The target was mouse dopamine receptor-interacting protein 1 (Dorip1).

Target sequence: MKTLFEEIKASIKNNYNQDRSFWRPVLPWGGVFTIKAGRKAVSCTPLYVEIRLKNTCTIDGFLMLLYVILNENESFPRELSLHFGREFVDCFLYLMDTYSFTTVKLLWIWDKMEKQQYKSEVHKASLVIDLFGNEHDNFTKNLENLMSTIQGSYCSNWHCPTRVQEDQQRTISINPPQEIPHGNLIRLAVDELFCSKIELCEERGCGGLREFSQRVFCHGAPPFVVLNMQHWKPEDLAYVPYYLDLSDHKYLLEGATLFNKEEHHYSAAFQIDGHWMHYDGLRNVNLILLNKPPEFLLLSSLVYIRATEK

Starting nanobody, numbered sequentially rather than by an antibody scheme: EVQLVESGGGLVQPGGSLRLSCAASGLTFSHHGMSWVRQAPGKGLEWVATISPSGGFTDYVDSVKGRFTISRDNAKKSLYLQMNSLRAEDTAVYYCAKGYHPGRFDYRGQGTLVTVSS

Backbone model:
């Protein structure tokens, strides 16, 4: 039986041959899990007969991206098991491979989210779980150890009260440069965060030069990175670098998450064989080729996968 | 992959001098702060000295200040430790480390043994 990853690749090829049925989204928005009735007699009646998921768009794109990442290299399941746990990775891959889409979302919710991070209630014999919110609270917060970086700095003034400093970040947030009229602004902004530099020390009355070491990952270079792209415009998607050099490792563009502000709705786009393919579990049953970025979709996150060969 | 190869250790009399070297590969050497750390027999790791990417900042553990000098040559991707006025308590395996602060080392080499005895 084909894996879900191979079906996605085949769907892309077949859509160039005009059969869009293979382009169905991997993870439809929401979901219903029916608790099977008619088992042997039990001593009590369940409180609910189904579980309904609402507003899952904050995790849907990332779960699809995680599946792609885990299939990109044979070593990545093992490496990511150090972070997510082996049982999670094994169960996640099995559920995605068998199209158990609502169950894989429940796996994420129950194994990776804390109960206060989502709303749940029983309504008319259904347990309703509502993930209304944002990508950080519902997904990327759980990547903290994987995304944590640190940058050390040194002031040349022996009397500087902060001669040695550390800047540790739990997420990788990239902001547009404010004063530089340059076309490749995303690469410049990433370099500003990660590269070594020398600047005038900002300590009051110091007057020394502060040297920054290259920013590094606290727990080693992960198999993938997520860049938070708040304040970037939709047209910037056309200028996303195909690769980045992060902490002495090369990372290759895999995809992005997009945000529709008017609808408070997330979608995703995948970089597949040089093409942007849009995934929106609420609207489309297939991936849709993006010829240009829609003006109404904001860039929310970028995802890059570590290159394993030099 | 990062590789750090230390050399220059040996047996020396108290009051003597040694110069340790570290050859680095697999990293953009000039972009990283570097350190020397040491491990005496039966003891834990002790930070010895740190140098910034350009070499404009150096710092030392108090017990070696004035006797040891850390330096680097970014063109040769090399880190050095000049050790003067050696004492018996300086006996240790010395490691070159990628890192800029005590206790924060991304990688270290296999080390080179320094023995100070009469």
């Amino acid at each position: 039986m084909k894996t879900l990853f191979e079906e996605i690749k085949a769907s892309i090829k077949n859509n160039y041959n005009q059969d869009r049925s293979f382009w169905r989204p991997v993870l439809p928005w929401g979901g219903v899990f029916t608790i099977k009735a008619g088992r042997k007699a039990v001593s009590c009646t369940p409180l609910y007969v189904e579980i309904r998921l609402k507003n899952t768009c904050t995790i849907d794109g990332f779960l699809m991206l995680l599946y792609v990442i885990l299939n990109e290299n044979e070593s990545f399941p093992r490496e990511l098991s150090l972070h997510f746990g082996r049982e999670f990775v094994d169960c996640f891959l099995y559920l995605m491979d068998t199209y158990s889409f609502t169950t894989v979302k429940l796996l994420w919710i129950w194994d990776k989210m804390e109960k206060q991070q989502y709303k749940s209630e029983v309504h008319k014999a259904s347990l309703v779980i509502d993930l209304f919110g944002n990508e950080h609270d519902n997904f990327t917060k759980n990547l903290e150890n994987l995304m944590s970086t640190i940058q050390g700095s040194y002031c040349s003034n022996w009397h500087c009260p902060t001669r040695v400093q550390e800047d540790q970040q739990r997420t990788i947030s990239i902001n547009p440069p404010q004063e530089i009229p340059h076309g490749n602004l995303i690469r410049l902004a990433v370099d500003e965060l990660f590269c070594s530099k020398i600047e005038l020390c900002e300590e009051r009355g110091c007057g020394g030069l502060r040297e920054f070491s290259q920013r590094v990952f606290c727990h080693g270079a992960p198999p993938f990175v997520v860049l938070n792209m708040q304040h970037w415009k939709p047209e910037d998607l056309a200028y996303v670098p195909y690769y980045l050099d992060l902490s002495d490792h090369k990372y290759l563009l895999e995809g992005a998450t997009l945000f529709n502000k008017e609808e408070h709705h997330y979608s995703a786009a995948f970089q597949i064989d040089g093409h942007w393919m849009h995934y929106d579990g609420l609207r489309n049953v297939n991936l849709i080729l993006l010829n240009k970025p829609p003006e109404f979709l904001l860039l929310s996150s970028l995802v890059y996968i570590r290159a394993t060969e030099k | 992959e990062v590789q750090l190869v230390e050399s220059g250790g040996g047996l020396v009399q108290p009051g003597g001098s040694l110069r340790l070297s570290c050859a680095a590969s697999g990293l953009t050497f000039s972009h990283h702060g570097m350190s020397w750390v040491r491990q005496a027999p039966g003891k834990g790791l002790e930070w010895v000295a740190t140098i910034s990417p350009s070499g404009g900042f150096t710092d030392y553990v108090d017990s070696v200040k004035g006797r040891f000098t850390i330096s680097r040559d970014n063109a040769k991707k090399s880190l050095y430790l000049q050790m003067n006025s050696l004492r018996a308590e300086d006996t240790a395996v010395y490691y070159c480390a990628k890192g800029y602060h005590p206790g924060r080392f991304d990688y270290r080499g296999q080390g080179t043994l320094v023995t100070v005895s009469s």

All structures were computed, so every effect on binding is a prediction rather than a measurement.

The first nanobody mutant, L27->W/G55->Y, placed large aromatic side chains in CDR1 and CDR2. The starting design had no reliable pose on the target, so neither original residue had assignable contacts. The mutant was predicted to bind worse. Its pose was also uncertain, leaving no structural explanation.

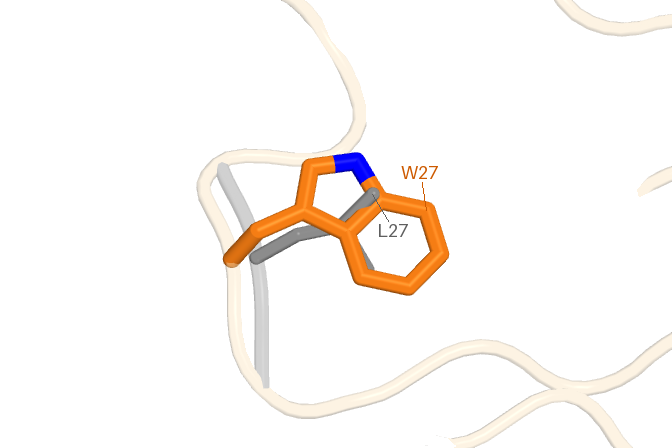
Binder mutation L27->W, with the old side chain in gray overlaid on the new pose, the new side chain in orange, and no target residue (otherwise blue) near enough to draw. Dashes in these pictures mark polar contacts in a single prediction; the discussion ignores those that don't recur across predictions.

L27->V/H31->T put smaller, branched residues at two CDR1 positions of the starting design, again with no known contacts. Predicted binding was worse. This mutant could not be placed reliably either, and the starting sequence remained the working design.

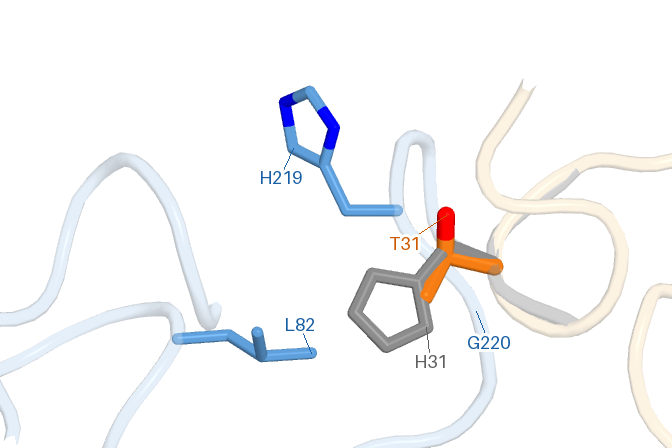
Binder mutation H31->T, with the old binder overlaid on the new pose and target residues L82, H219 and G220.

In CDR2, F57->Y/D59->Y added a hydroxyl to one ring and exchanged an acid for another ring, at positions whose partners were undefined. This mutant too was predicted to bind worse than the start. No dependable pose emerged to show why, and both mutations were dropped.

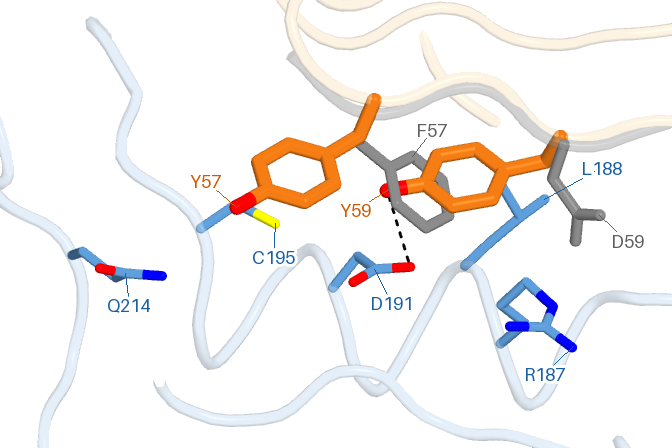
Binder mutations F57->Y/D59->Y, with the old binder overlaid on the new pose and target residues R187, L188, D191, C195 and Q214.

L27->F/R104->Y replaced a CDR1 leucine and a CDR3 arginine, neither with assigned contacts, by aromatic residues. The mutant was predicted to bind better and became the working design. It adopted a well-defined pose in which F27 lay against target D248 and Y104 against target I150. A tyrosine ring plausibly suited the nonpolar isoleucine better than a charged arginine did, while phenylalanine offered a flat face to the loop carrying D248. Their contributions were not separated.

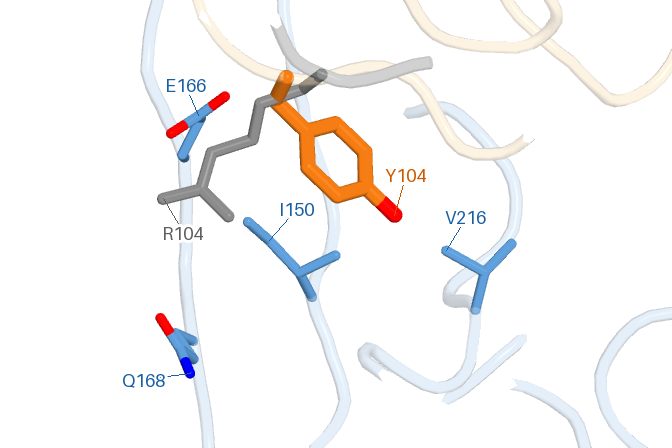
Binder mutation R104->Y with target residues I150, E166, Q168 and V216.

F27->L/H31->A removed the ring resting on target D248 and truncated H31, which had packed against target Q214 and hydrogen-bonded to it through both backbone and side chain. Binding was predicted to be far worse than for the working design. The pose became indeterminate, suggesting that these CDR1 contacts helped to position the nanobody. Alanine can make backbone hydrogen bonds but has no polar side chain to offer a glutamine.

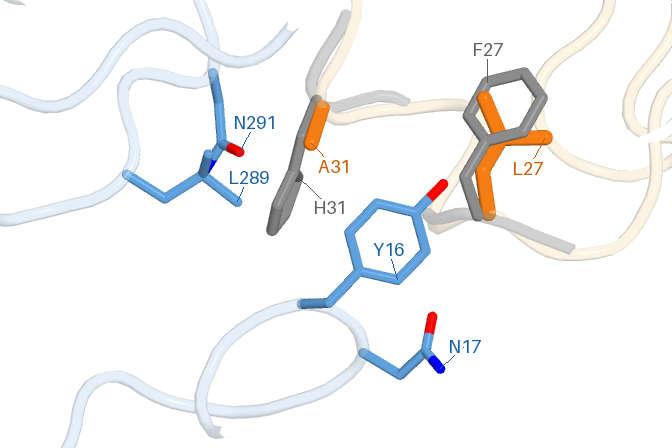
Binder mutations F27->L/H31->A, with the old binder overlaid on the new pose and target residues Y16, N17, L289 and N291.

F27->L/H31->K altered the same contacts with target D248 and Q214, this time supplying a long, positively charged side chain at position 31. It was also predicted to bind far worse, and no trustworthy pose was obtained. Flexible lysine may have been a poor substitute for the histidine ring, but the shared F27->L mutation could have explained both this loss and the previous one. F27 and H31 were retained.

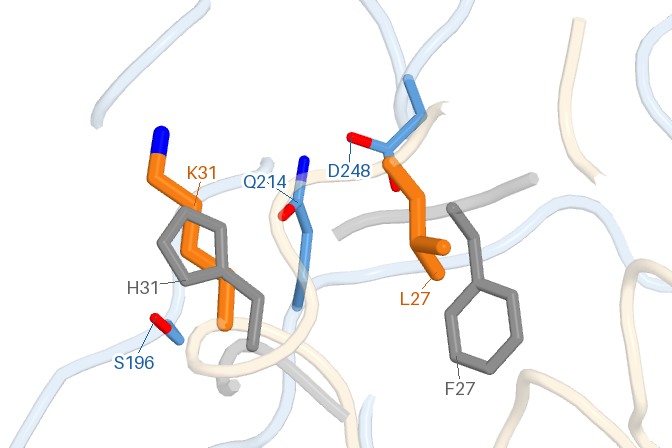
Binder mutations F27->L/H31->K with target residues S196, Q214 and D248.

H32->Y/H101->T exchanged two histidines. In CDR1, H32 had contacted target Q214 and hydrogen-bonded to D248; in CDR3, H101 had lain against target V164 and E166 and hydrogen-bonded to the latter. The pair was predicted to bind better and was carried forward. Y32 preserved the histidine's interactions and added packing against target V216 and D248. T101 kept the bond to target E166 and touched G152 in place of V164. Elsewhere, binder S52 gained contact with target E211, while binder Y100 lost a hydrogen bond to the target G152 backbone. The longer tyrosine probably filled the space between target Q214 and D248 more fully, although T101 may have contributed too.

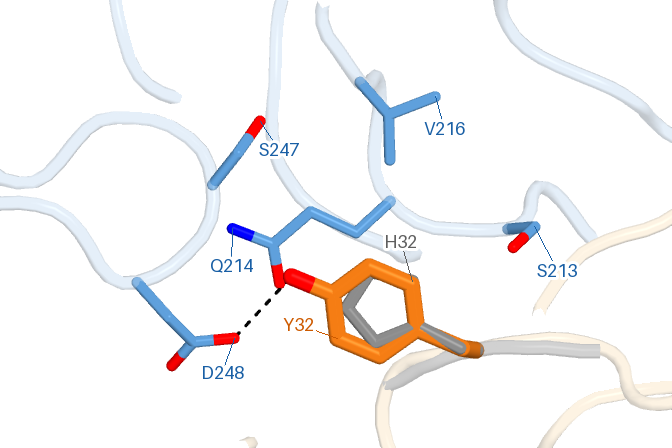
Binder mutation H32->Y with target residues S213, Q214, V216, S247 and D248.

P53->Y/S54->H enlarged two CDR2 residues. P53 had rested on target E211 and S213, and S54 had hydrogen-bonded to E211 through its backbone and hydroxyl. The prediction was for far worse binding, and the mutant was discarded. It had no settled pose. A compact turn may have been needed to present these hydrogen-bond donors to the glutamate, and bulky rings could have distorted it.

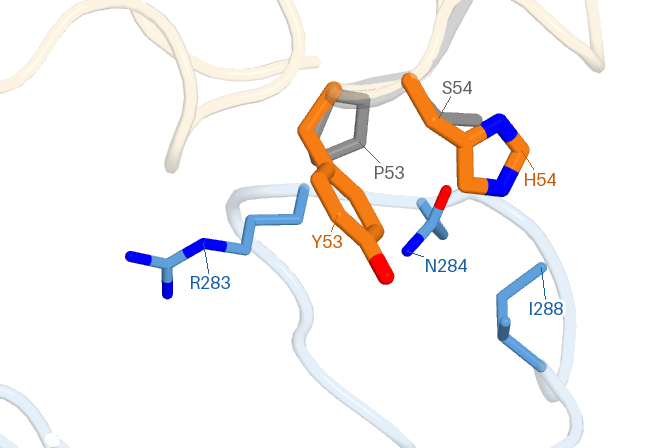
Binder mutations P53->Y/S54->H, with the old binder overlaid on the new pose and target residues R283, N284 and I288.

The single mutation Y100->S removed the CDR3 ring that had packed against target Y154. This mutant was predicted to bind far worse and could no longer be positioned with confidence. Because serine kept a hydroxyl but lacked the ring, the result pointed to a need for aromatic bulk or reach at position 100. The working design was unchanged.

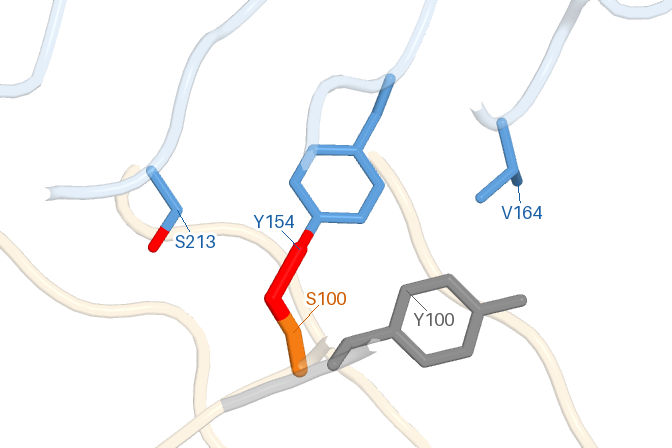
Binder mutation Y100->S with target residues Y154, V164 and S213.

F57->I/Y100->W changed two residues that flanked target Y154, with F57 in CDR2 also touching target R163. Predicted binding was far better, and this mutant became the working design. W100 spread across target G152, S153, Y154, E211, F212 and S213 and hydrogen-bonded to the G152 backbone. I57 lay against target Y154 and S156. Nearby, the backbone of binder T58 gained a hydrogen bond to target R163, and binder D59 gained contact with Y154. The broad indole, which also carries a hydrogen-bond donor, appeared well suited to bridging two target strands, while the smaller isoleucine may have let CDR2 settle closer. Neither mutation was tested alone.

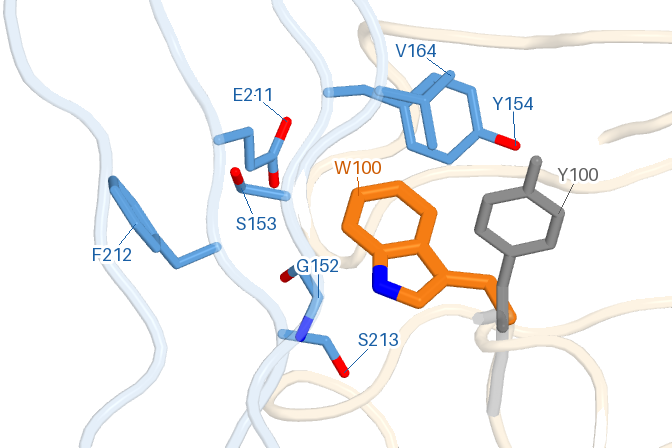
Binder mutation Y100->W with target residues G152, S153, Y154, V164, E211, F212 and S213.

W100->N/Y104->F replaced that bridging indole with a small amide and removed the hydroxyl from Y104, which by then contacted target I150 and C218. The mutant was predicted to bind far worse and was not kept. No reliable pose remained. Loss of the tryptophan's broad packing was the likelier cause, given the earlier serine result, but a role for the Y104 hydroxyl could not be excluded.

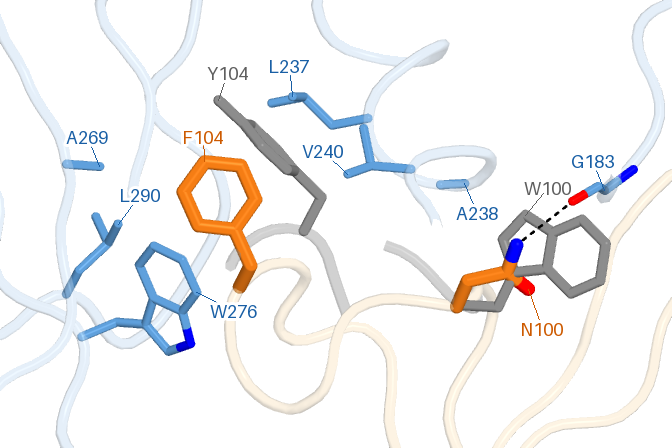
Binder mutations W100->N/Y104->F, with the old binder overlaid on the new pose and target residues including L237, V240, W276 and L290.

Y32->N/W100->S substituted small polar residues for the same indole and for Y32, which had packed against target Q214, V216 and D248 and hydrogen-bonded to D248 and the S247 backbone. Far worse binding was predicted, so the working design stood. N32 made only a hydrogen bond to target Q214, while S100 bonded to Y154 and, through its backbone, to E166. CDR2 contacts shifted around target Y154, and binder F27 lost contact with D248. The new hydrogen bonds apparently did not compensate for the missing aromatic surfaces.

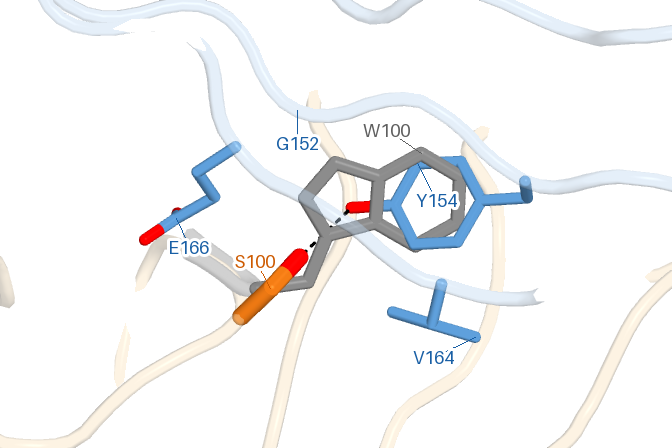
Binder mutation W100->S, with the old binder overlaid on the new pose and target residues G152, Y154, V164 and E166.

Y32->H/W100->Y restored the starting rings at the positions that engaged the target's D248 loop and its Y154 and E211 strands. This mutant was predicted to bind far worse than the working design and was set aside. H32 touched only target Q214. Y100 kept contact with target Y154 but lay toward V164, Q165 and E166, hydrogen-bonding to the V164 backbone. Binder F27, D59 and Y104 lost their packing against target D248, Y154 and I150, respectively. Aromatic character alone therefore seemed insufficient, with ring size and shape mattering at one or both positions.

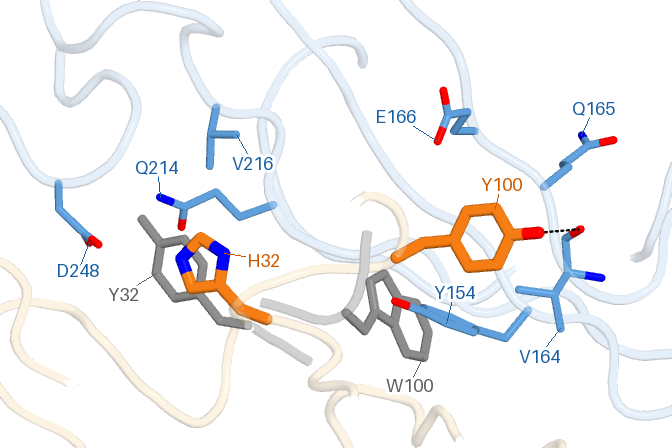
Binder mutations Y32->H/W100->Y with target residues Y154, V164, Q165, E166, Q214, V216 and D248.

D59->S removed the CDR2 carboxylate from a residue that had formed a salt bridge with target R163 and leaned against Y154. On its own, this mutation was predicted to make binding far worse, and it left the pose unresolved. A short, neutral serine could not pair charges with the arginine, which probably explained the loss, perhaps together with reduced packing. D59 was retained.

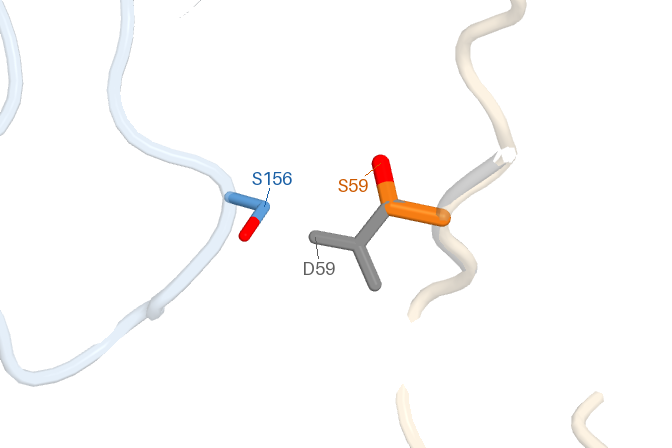
Binder mutation D59->S, with the old binder overlaid on the new pose and target residue S156.

The best design of the series carried L27->F/H32->Y/F57->I/Y100->W/H101->T/R104->Y. It had a confidently modeled interface and was predicted to bind far better than the start.

Final sequence: EVQLVESGGGLVQPGGSLRLSCAASGFTFSHYGMSWVRQAPGKGLEWVATISPSGGITDYVDSVKGRFTISRDNAKKSLYLQMNSLRAEDTAVYYCAKGWTPGYFDYRGQGTLVTVSS

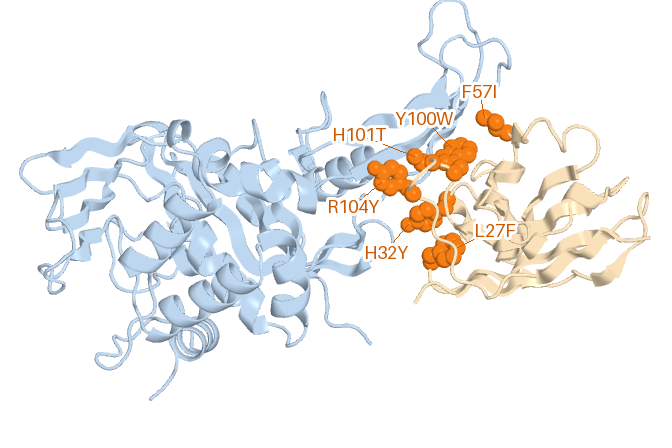
The final complex, with the target in pale blue, the binder in pale orange and the side chains that differ from the start as orange spheres.

Overall, the predictions favored a binder that combined aromatic packing with well-placed polar groups. In CDR3, they favored tryptophan at 100 to span target G152–Y154 and E211–S213, accompanied by T101 against I150 and E166 and by Y104 against I150 and C218. In CDR1, the preferred combination set F27 and Y32 against target D248, which binder T28 also hydrogen-bonded, while H31 engaged target Q214. In CDR2, it comprised compact S52, P53 and S54 around target E211, aliphatic I57 beside Y154, and an acidic residue at 59 opposite R163. Single mutations supported only the ring at 100 and the aspartate at 59; the other preferences rested on paired mutations or modeled contacts. The predictions argued against small polar residues at 100, removing the charge at 59, enlarging 53 and 54 together, and replacing the rings at 27 and 31 together.